The target is precorrin-6y C5,15-methyltransferase (decarboxylating) subunit CbiE from a Nitrospinota bacterium, possibly just one domain of it.

Target sequence: MGGFQSVAQPITIVGCGPGSSEYLTQAAVRAVGEALYLIGSKRLLALFPETEAERVDVGASVERALAAIEERRAYGGIAVLVSGDPGICSMAKPVIEKFGAEHCRVIPGVSSVQLAFARIGEDWYGAKFISAHDADPALDKETLKGESKIAVLAGRDAAIEWSAELADTLGDGWRSIVCEDLALENEKITDLSAAELKGYKASTMTVVLFIKKESK

Starting minibinder sequence: SKEAKRALLEAMLQGFVDLQFENLRQIREAGSDSEENKARREELRQAKKDARDEARATYDAIKAL

Predicted starting complex, target first:
Amino acid sequence: MGGFQSVAQPITIVGCGPGSSEYLTQAAVRAVGEALYLIGSKRLLALFPETEAERVDVGASVERALAAIEERRAYGGIAVLVSGDPGICSMAKPVIEKFGAEHCRVIPGVSSVQLAFARIGEDWYGAKFISAHDADPALDKETLKGESKIAVLAGRDAAIEWSAELADTLGDGWRSIVCEDLALENEKITDLSAAELKGYKASTMTVVLFIKKESK
Amino acid sequence: SKEAKRALLEAMLQGFVDLQFENLRQIREAGSDSEENKARREELRQAKKDARDEARATYDAIKAL
Repeated sequence: MGGFQSVAQPITIVGCGPGSSEYLTQAAVRAVGEALYLIGSKRLLALFPETEAERVDVGASVERALAAIEERRAYGGIAVLVSGDPGICSMAKPVIEKFGAEHCRVIPGVSSVQLAFARIGEDWYGAKFISAHDADPALDKETLKGESKIAVLAGRDAAIEWSAELADTLGDGWRSIVCEDLALENEKITDLSAAELKGYKASTMTVVLFIKKESK
Repeated sequence: SKEAKRALLEAMLQGFVDLQFENLRQIREAGSDSEENKARREELRQAKKDARDEARATYDAIKAL
């Protein structure tokens, strides 16, 4: 039976949004204010310049983050900072898998996908989300013709090439929109043809949207 | 005994963890609008740091059992 944790000292996983303080939720700010340790990348730690917590810079390394948590969980008071929202392409999953969902509390943040759709004025209900972050998706692109809205999380040159191939598969009936560095100083949103997508050099913080054009 | 020593150290660890949270709470409540409040916050920061150091030492002692 012997746990080291006293009453309700969960690991709090905090979605920090896109990287500007204006997109921090009140819930995220409160959770950080209650923490003894902030574990995250230097960029995310910089969002909390007045924190009383001890900062632990683990970069983007899942392995370093897991080690930092394990080293400190006997003390409690841990907030793990993730970019955007923990529910999509974040280290929240490995943290929850390692330590158990009953020992974790997740605080949502504003996802880059939400921002991408907001910027073009399209709702995202029913959108298909595809991660090309780590590798090219292993799906048949022809099956995506049945969708009406697709968001590709694309932080690699190969992901842009994969997206260009998808644009070719989908055809002229679709808009292709490259959304770079959303809510950051160099934010850029560009409608591109499939031909223009080929070889396009996007930032490492990129979402590619495909929106099916309405026919009357 | 090792069992009694472990139980004592675990209680001490919890005490120092609780002290860190209490000092944090008081830092947040003190504000920063006067020289008195700034001095109080700095005292609380030092107490929080001291409690953290004691918690670490206590945990190291538990690991050595």

Every structure here is computed, and every binding outcome is judged from those models rather than measured.

R45L: keep or toss, binding-wise? Toss; predicted binding is far worse than for the parent sequence, the best design so far. R45, on the binder's second helix, forms a salt bridge with E52 in a target loop. Leucine has no charge to offer that carboxylate, which may be why the variant finds no reliable placement on the target.

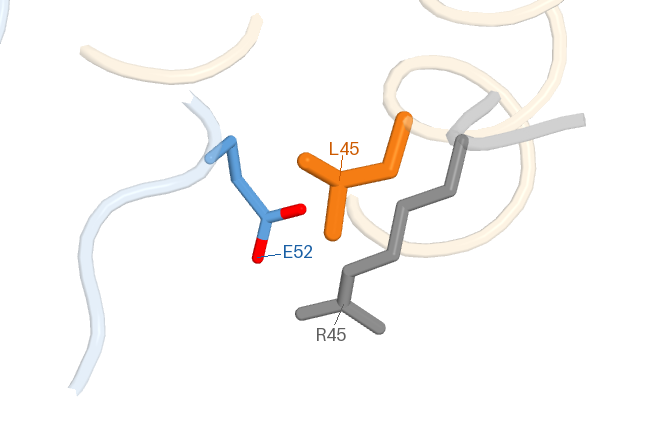
R45L beside target E52, with the old side chain gray, the new one orange and target residues blue. Each close-up shows one of several predicted models, with close polar atoms joined by dashes; the text counts only contacts that most of the models share.

Is the variant with F21N and R52H better, worse, or the same as the parent sequence? Worse, the prediction says. F21, on the binder's first helix, packs against target Q9, L36 and G77, whereas asparagine only hydrogen-bonds to Q9. On the second helix, R52 gives up a salt bridge to target E54, and histidine instead meets L36, Y37 and Y75, hydrogen-bonding to Y37. Other contacts appear, but binder L13 leaves target Y75, and L24 and I27 leave target E52. Neither mutation can be blamed separately.

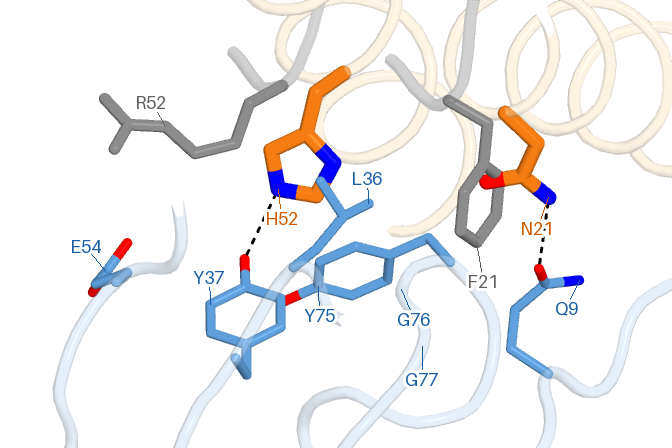
F21N and R52H among target Q9, L36, Y37, E54, Y75 and G77.

What is the expected binding outcome of R28Y? Probably greatly diminished binding. R28, on the binder's first helix, lies against target G33 and hydrogen-bonds to its backbone. With tyrosine, the model cannot settle on a bound position. A rigid ring is presumably a poor substitute for a flexible arm that can reach a backbone carbonyl.

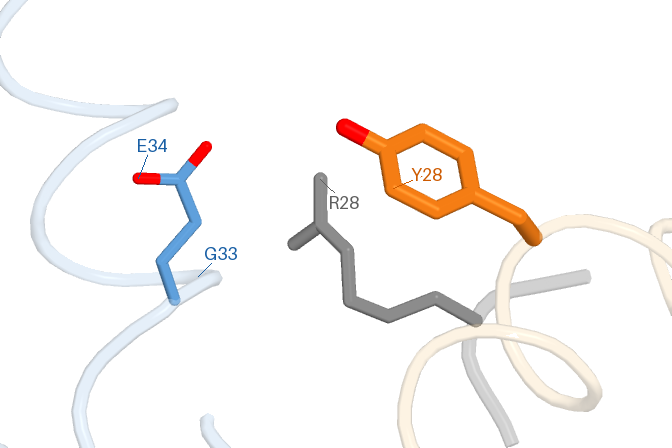
R28Y near target G33 and E34, with the variant laid onto the parent's pose.

Does L24K leave the target bound more firmly than the parent sequence does? No, much less firmly in the model. L24, on the binder's first helix, packs against target E34 and E52. Lysine might seem a natural partner for two glutamates, yet no convincing complex emerges. Glutamate has a nonpolar stem too, and fitting against it may matter more here than pairing charges.

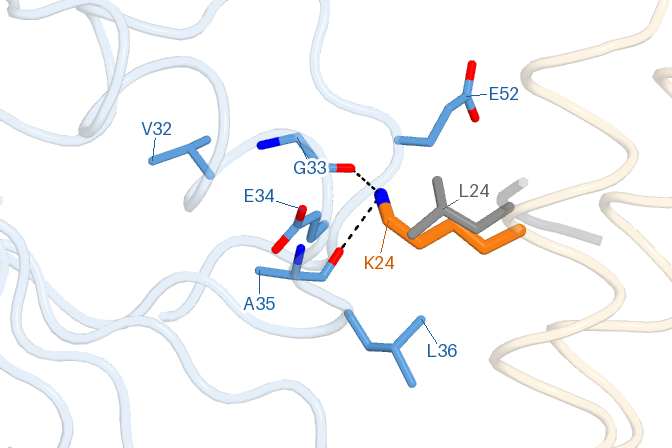
L24K among target G33, E34, L36 and E52.

Should we keep or toss L24Y? Toss; computed binding falls sharply. Tyrosine offers plenty of surface for packing, but where leucine rests against target E34 and E52, the ring yields no dependable arrangement. It may simply be the wrong size and shape.

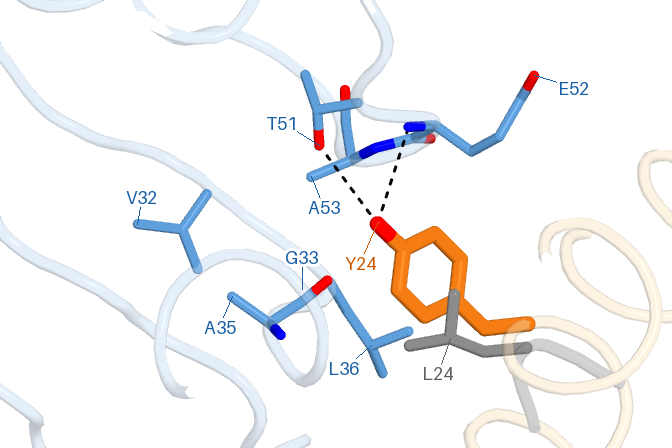
L24Y near target G33, L36 and E52.

Is F21G better, worse, or the same for binding? Far worse, as modelled. The phenylalanine covers target Q9, L36 and G77, while glycine only grazes L36. New contacts from binder E10 to target V7 and binder Q14 to target Q9 do not make up the difference. Lost packing is a likely cause, and glycine also tends to loosen helices.

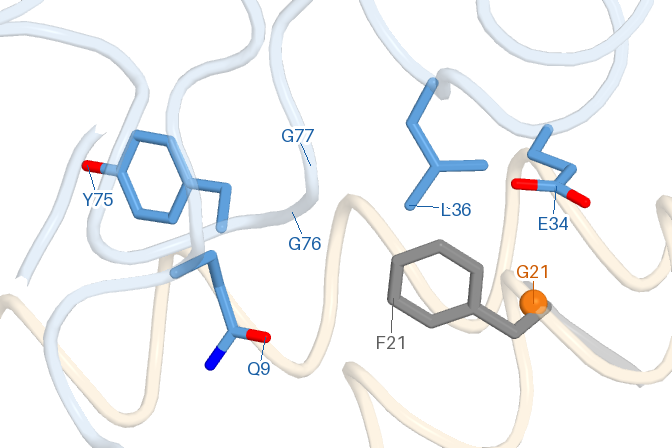
F21G facing target Q9, L36 and G77.

What should we expect from L24M together with R52K? Probably much weaker binding, although both mutations are conservative. Methionine retains leucine's contact with target E52 but loses E34. Lysine preserves the salt bridge to target E54 and adds packing on Y37, while binder R28 stops packing against G33. The first helix may sit less snugly, though the pair's effects cannot be separated.

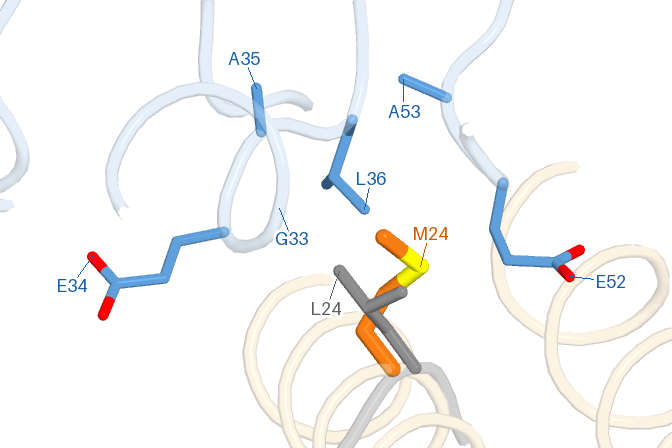
L24M among target G33, E34 and E52.

And does L24A hold the target more firmly? No, far less firmly by prediction. Alanine suits a helix but is probably too short to reach target E34 and E52 as leucine does, and the binding position becomes uncertain. With charged, larger and smaller replacements all faring badly, leucine's particular shape seems to matter.

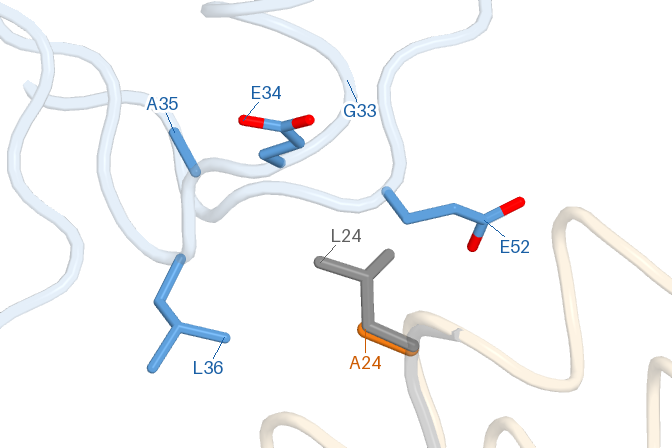
L24A near target E34 and E52, with the variant laid onto the parent's pose.

R56Y: keep or toss? Keep; predicted binding improves. R56, on the binder's second helix, forms a salt bridge with target E54 and packs against Y75. Tyrosine keeps the Y75 contact and hydrogen-bonds to both Y37 and E54 on the target's strands. A ring tipped with a hydroxyl plausibly suits this partly aromatic, partly polar patch. This variant becomes the parent sequence.

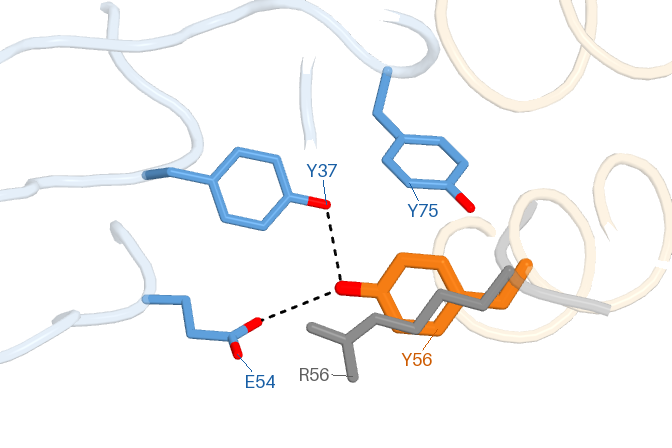
R56Y with target Y37, E54 and Y75.

How does D18N compare with the parent sequence: better, worse, or the same? About the same, in the prediction. Neither aspartate nor asparagine at this position on the binder's first helix makes a lasting contact with the target, so removing the charge apparently matters little. The parent sequence retains D18.

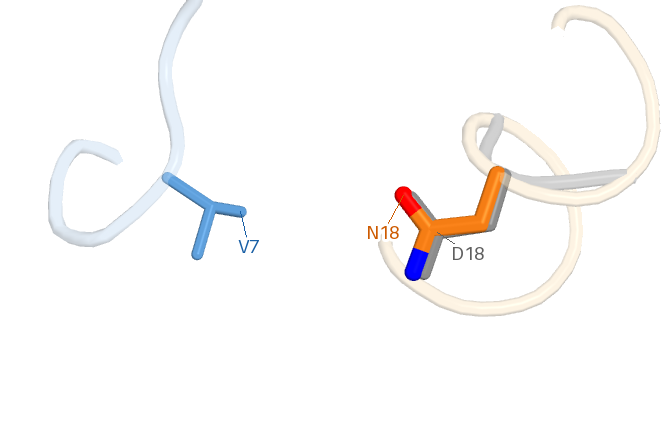
D18N with target V7.

What is the likely outcome of Y56R with Y59F? Probably diminished binding. The restored arginine only brushes target Y75, and tyrosine's hydrogen bonds to Y37 and E54 are gone. Farther along the binder's second helix, phenylalanine keeps Y59's packing against target A74 and Y75 and adds F4. Undoing R56Y could account for the decline, so we cannot judge Y59F by itself.

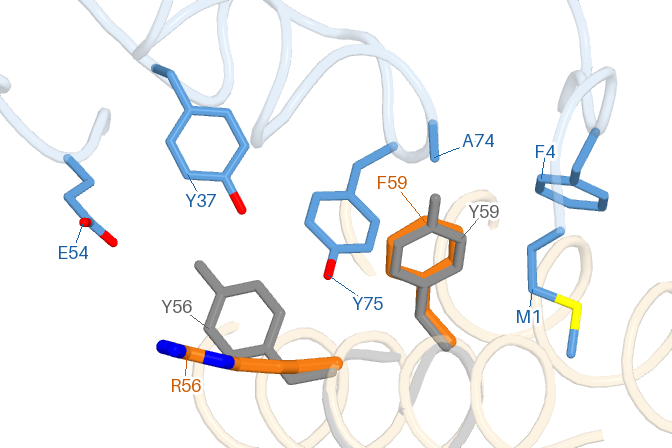
Y56R and Y59F near target F4, Y37, E54, A74 and Y75.

I'm curious whether R45H grips the target more firmly. No, the modelled grip is much weaker. Histidine still packs against target E52, but a hydrogen bond replaces arginine's salt bridge, and binder R52 also loses its salt bridge to target E54. Being shorter and mostly neutral, histidine seems unable to anchor the second helix as arginine does.

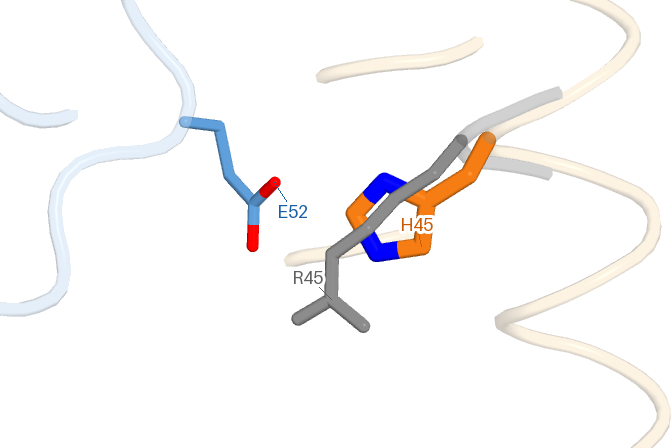
R45H beside target E52.

Q20R with N23L: keep or toss? Keep; computed binding improves. Both sit on the binder's first helix. Arginine retains Q20's packing against target L36 and adds a hydrogen bond to Y37, while position 23 has no steady target contact before or after. Arginine's longer reach is a tempting explanation, but leucine could help by stabilizing the helix, and neither is tested alone. Both join Y56 in the parent sequence.

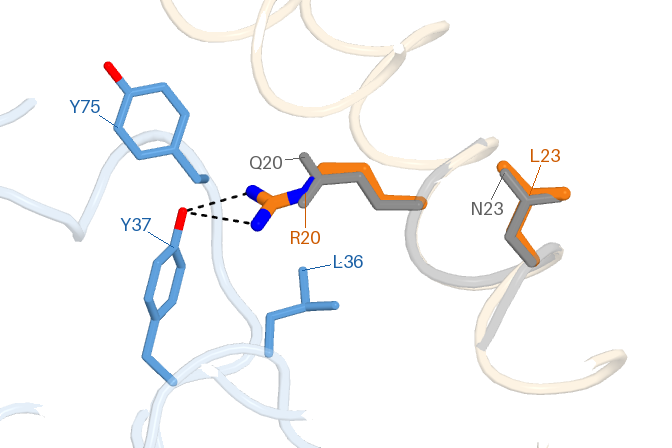
Q20R and N23L near target L36, Y37 and Y75.

Is Y56V better, worse, or the same as this parent sequence? Worse, by prediction. Valine still packs against target Y75 but cannot make tyrosine's hydrogen bond to Y37. This suggests that nonpolar contact alone is not enough to match tyrosine, although valine's smaller size and lower liking for helices may contribute.

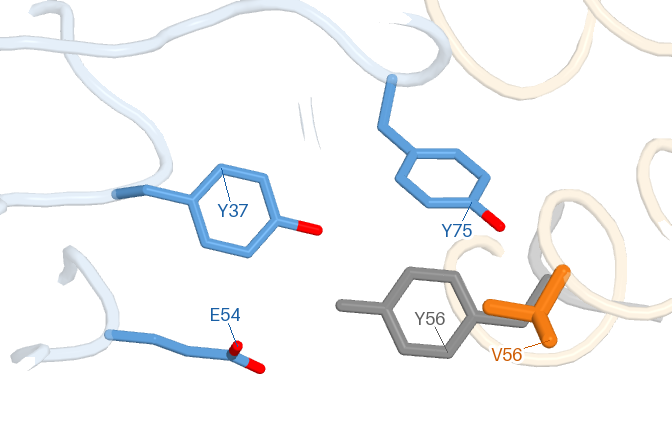
Y56V with target Y37, E54 and Y75.

What binding outcome do we expect for R45I with R52E? Probably a severe loss. In the parent sequence, these arginines form salt bridges with target E52 and E54, respectively. Isoleucine removes one positive charge and glutamate reverses the other, and no trustworthy complex results. Losing both attractions to this acidic stretch is a plausible cause.

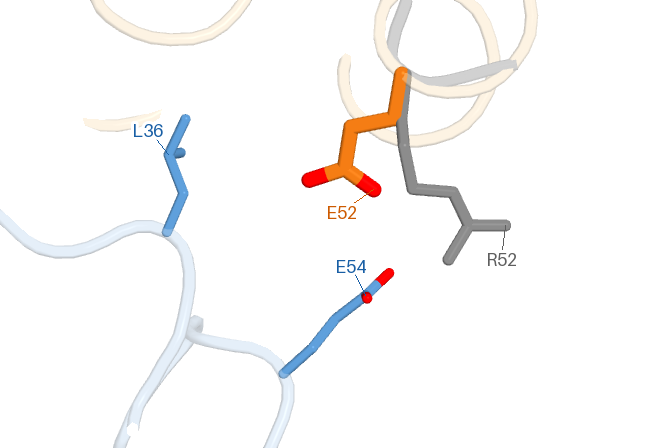
R52E near target L36 and E54, with the variant laid onto the parent's pose.

Do L13F and R45D leave the target more firmly bound? No, less firmly in the model. On the binder's first helix, phenylalanine extends L13's packing from target Y75 to A74 as well, and F21 gains G76, but binder V17 and A55 lose Y75. Aspartate replaces the salt bridge to target E52 with a nearby like charge. Repulsion probably hurts, and whether F13 softens the blow remains unknown.

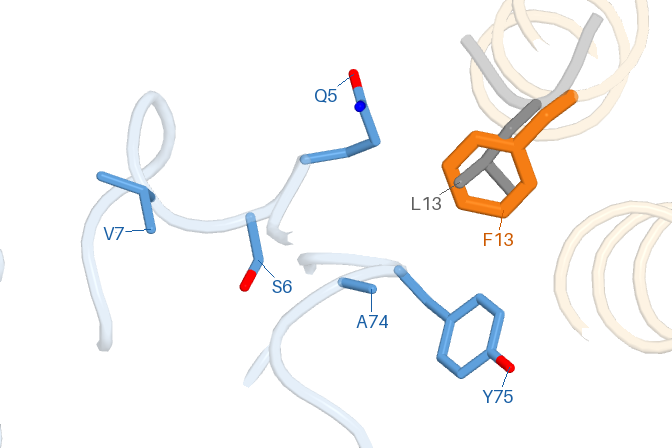
L13F near target A74 and Y75.

F21H with R45E: keep or toss? Toss; predicted binding worsens greatly. Histidine keeps phenylalanine's contact with target L36 and hydrogen-bonds to the backbone of E34 and G77, but no longer packs against Q9 or G77. Binder L24 also picks up L36. Glutamate, however, puts a negative charge beside target E52, where arginine made a salt bridge. Either mutation could contribute, and the new hydrogen bonds do not rescue the pair.

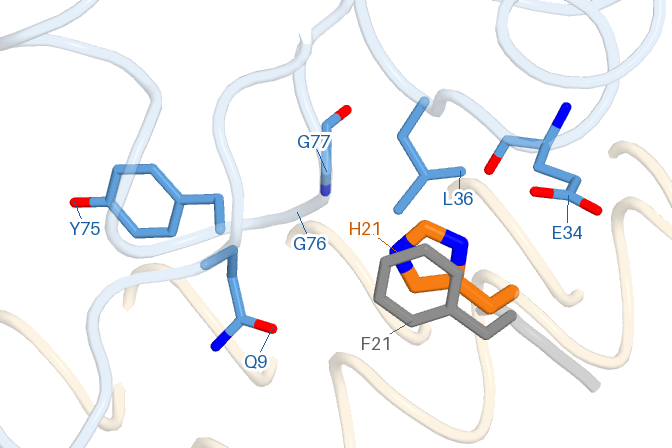
F21H among target Q9, E34, L36 and G77.

The best design overall carries Q20R, N23L and R56Y. It has a confidently modelled interface and is predicted to bind far better than the starting design.

Final sequence: SKEAKRALLEAMLQGFVDLRFELLRQIREAGSDSEENKARREELRQAKKDARDEAYATYDAIKAL

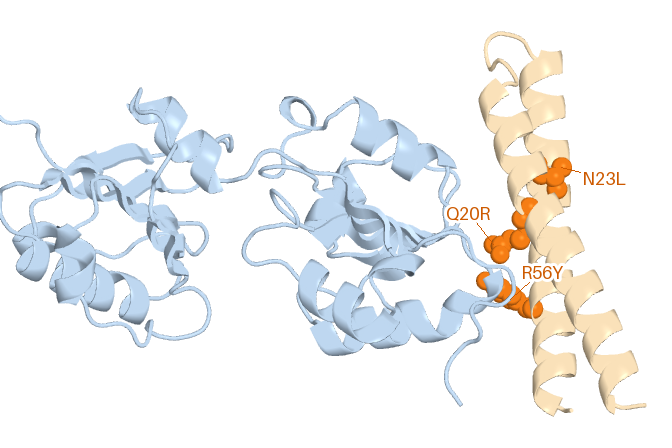
The final complex, with the target pale blue, the binder pale orange and side chains that differ from the start as orange spheres.

So what does this target want from a binder? The predictions favor positive charge facing its E52 and E54, supplied by binder R41, R45 and R52, with K48 bonding to the backbone of target E52. The evidence is strongest for R45, since every variant replacing it fares worse. Along the first helix, they favor phenylalanine at 21 against target Q9, L36 and G77, leucine at 24 against E34 and E52, and arginine at 28 reaching the backbone of G33.

Around target Y75, binder L13, V17, A55, Y56 and Y59 provide the packing. Tyrosine is the best residue tried at 56, and both it and R20, favored in combination with L23, hydrogen-bond to target Y37. The models argue against neutral or acidic replacements at 45, reshaping the side chain at 24, placing tyrosine at 28, or stripping the ring from 21.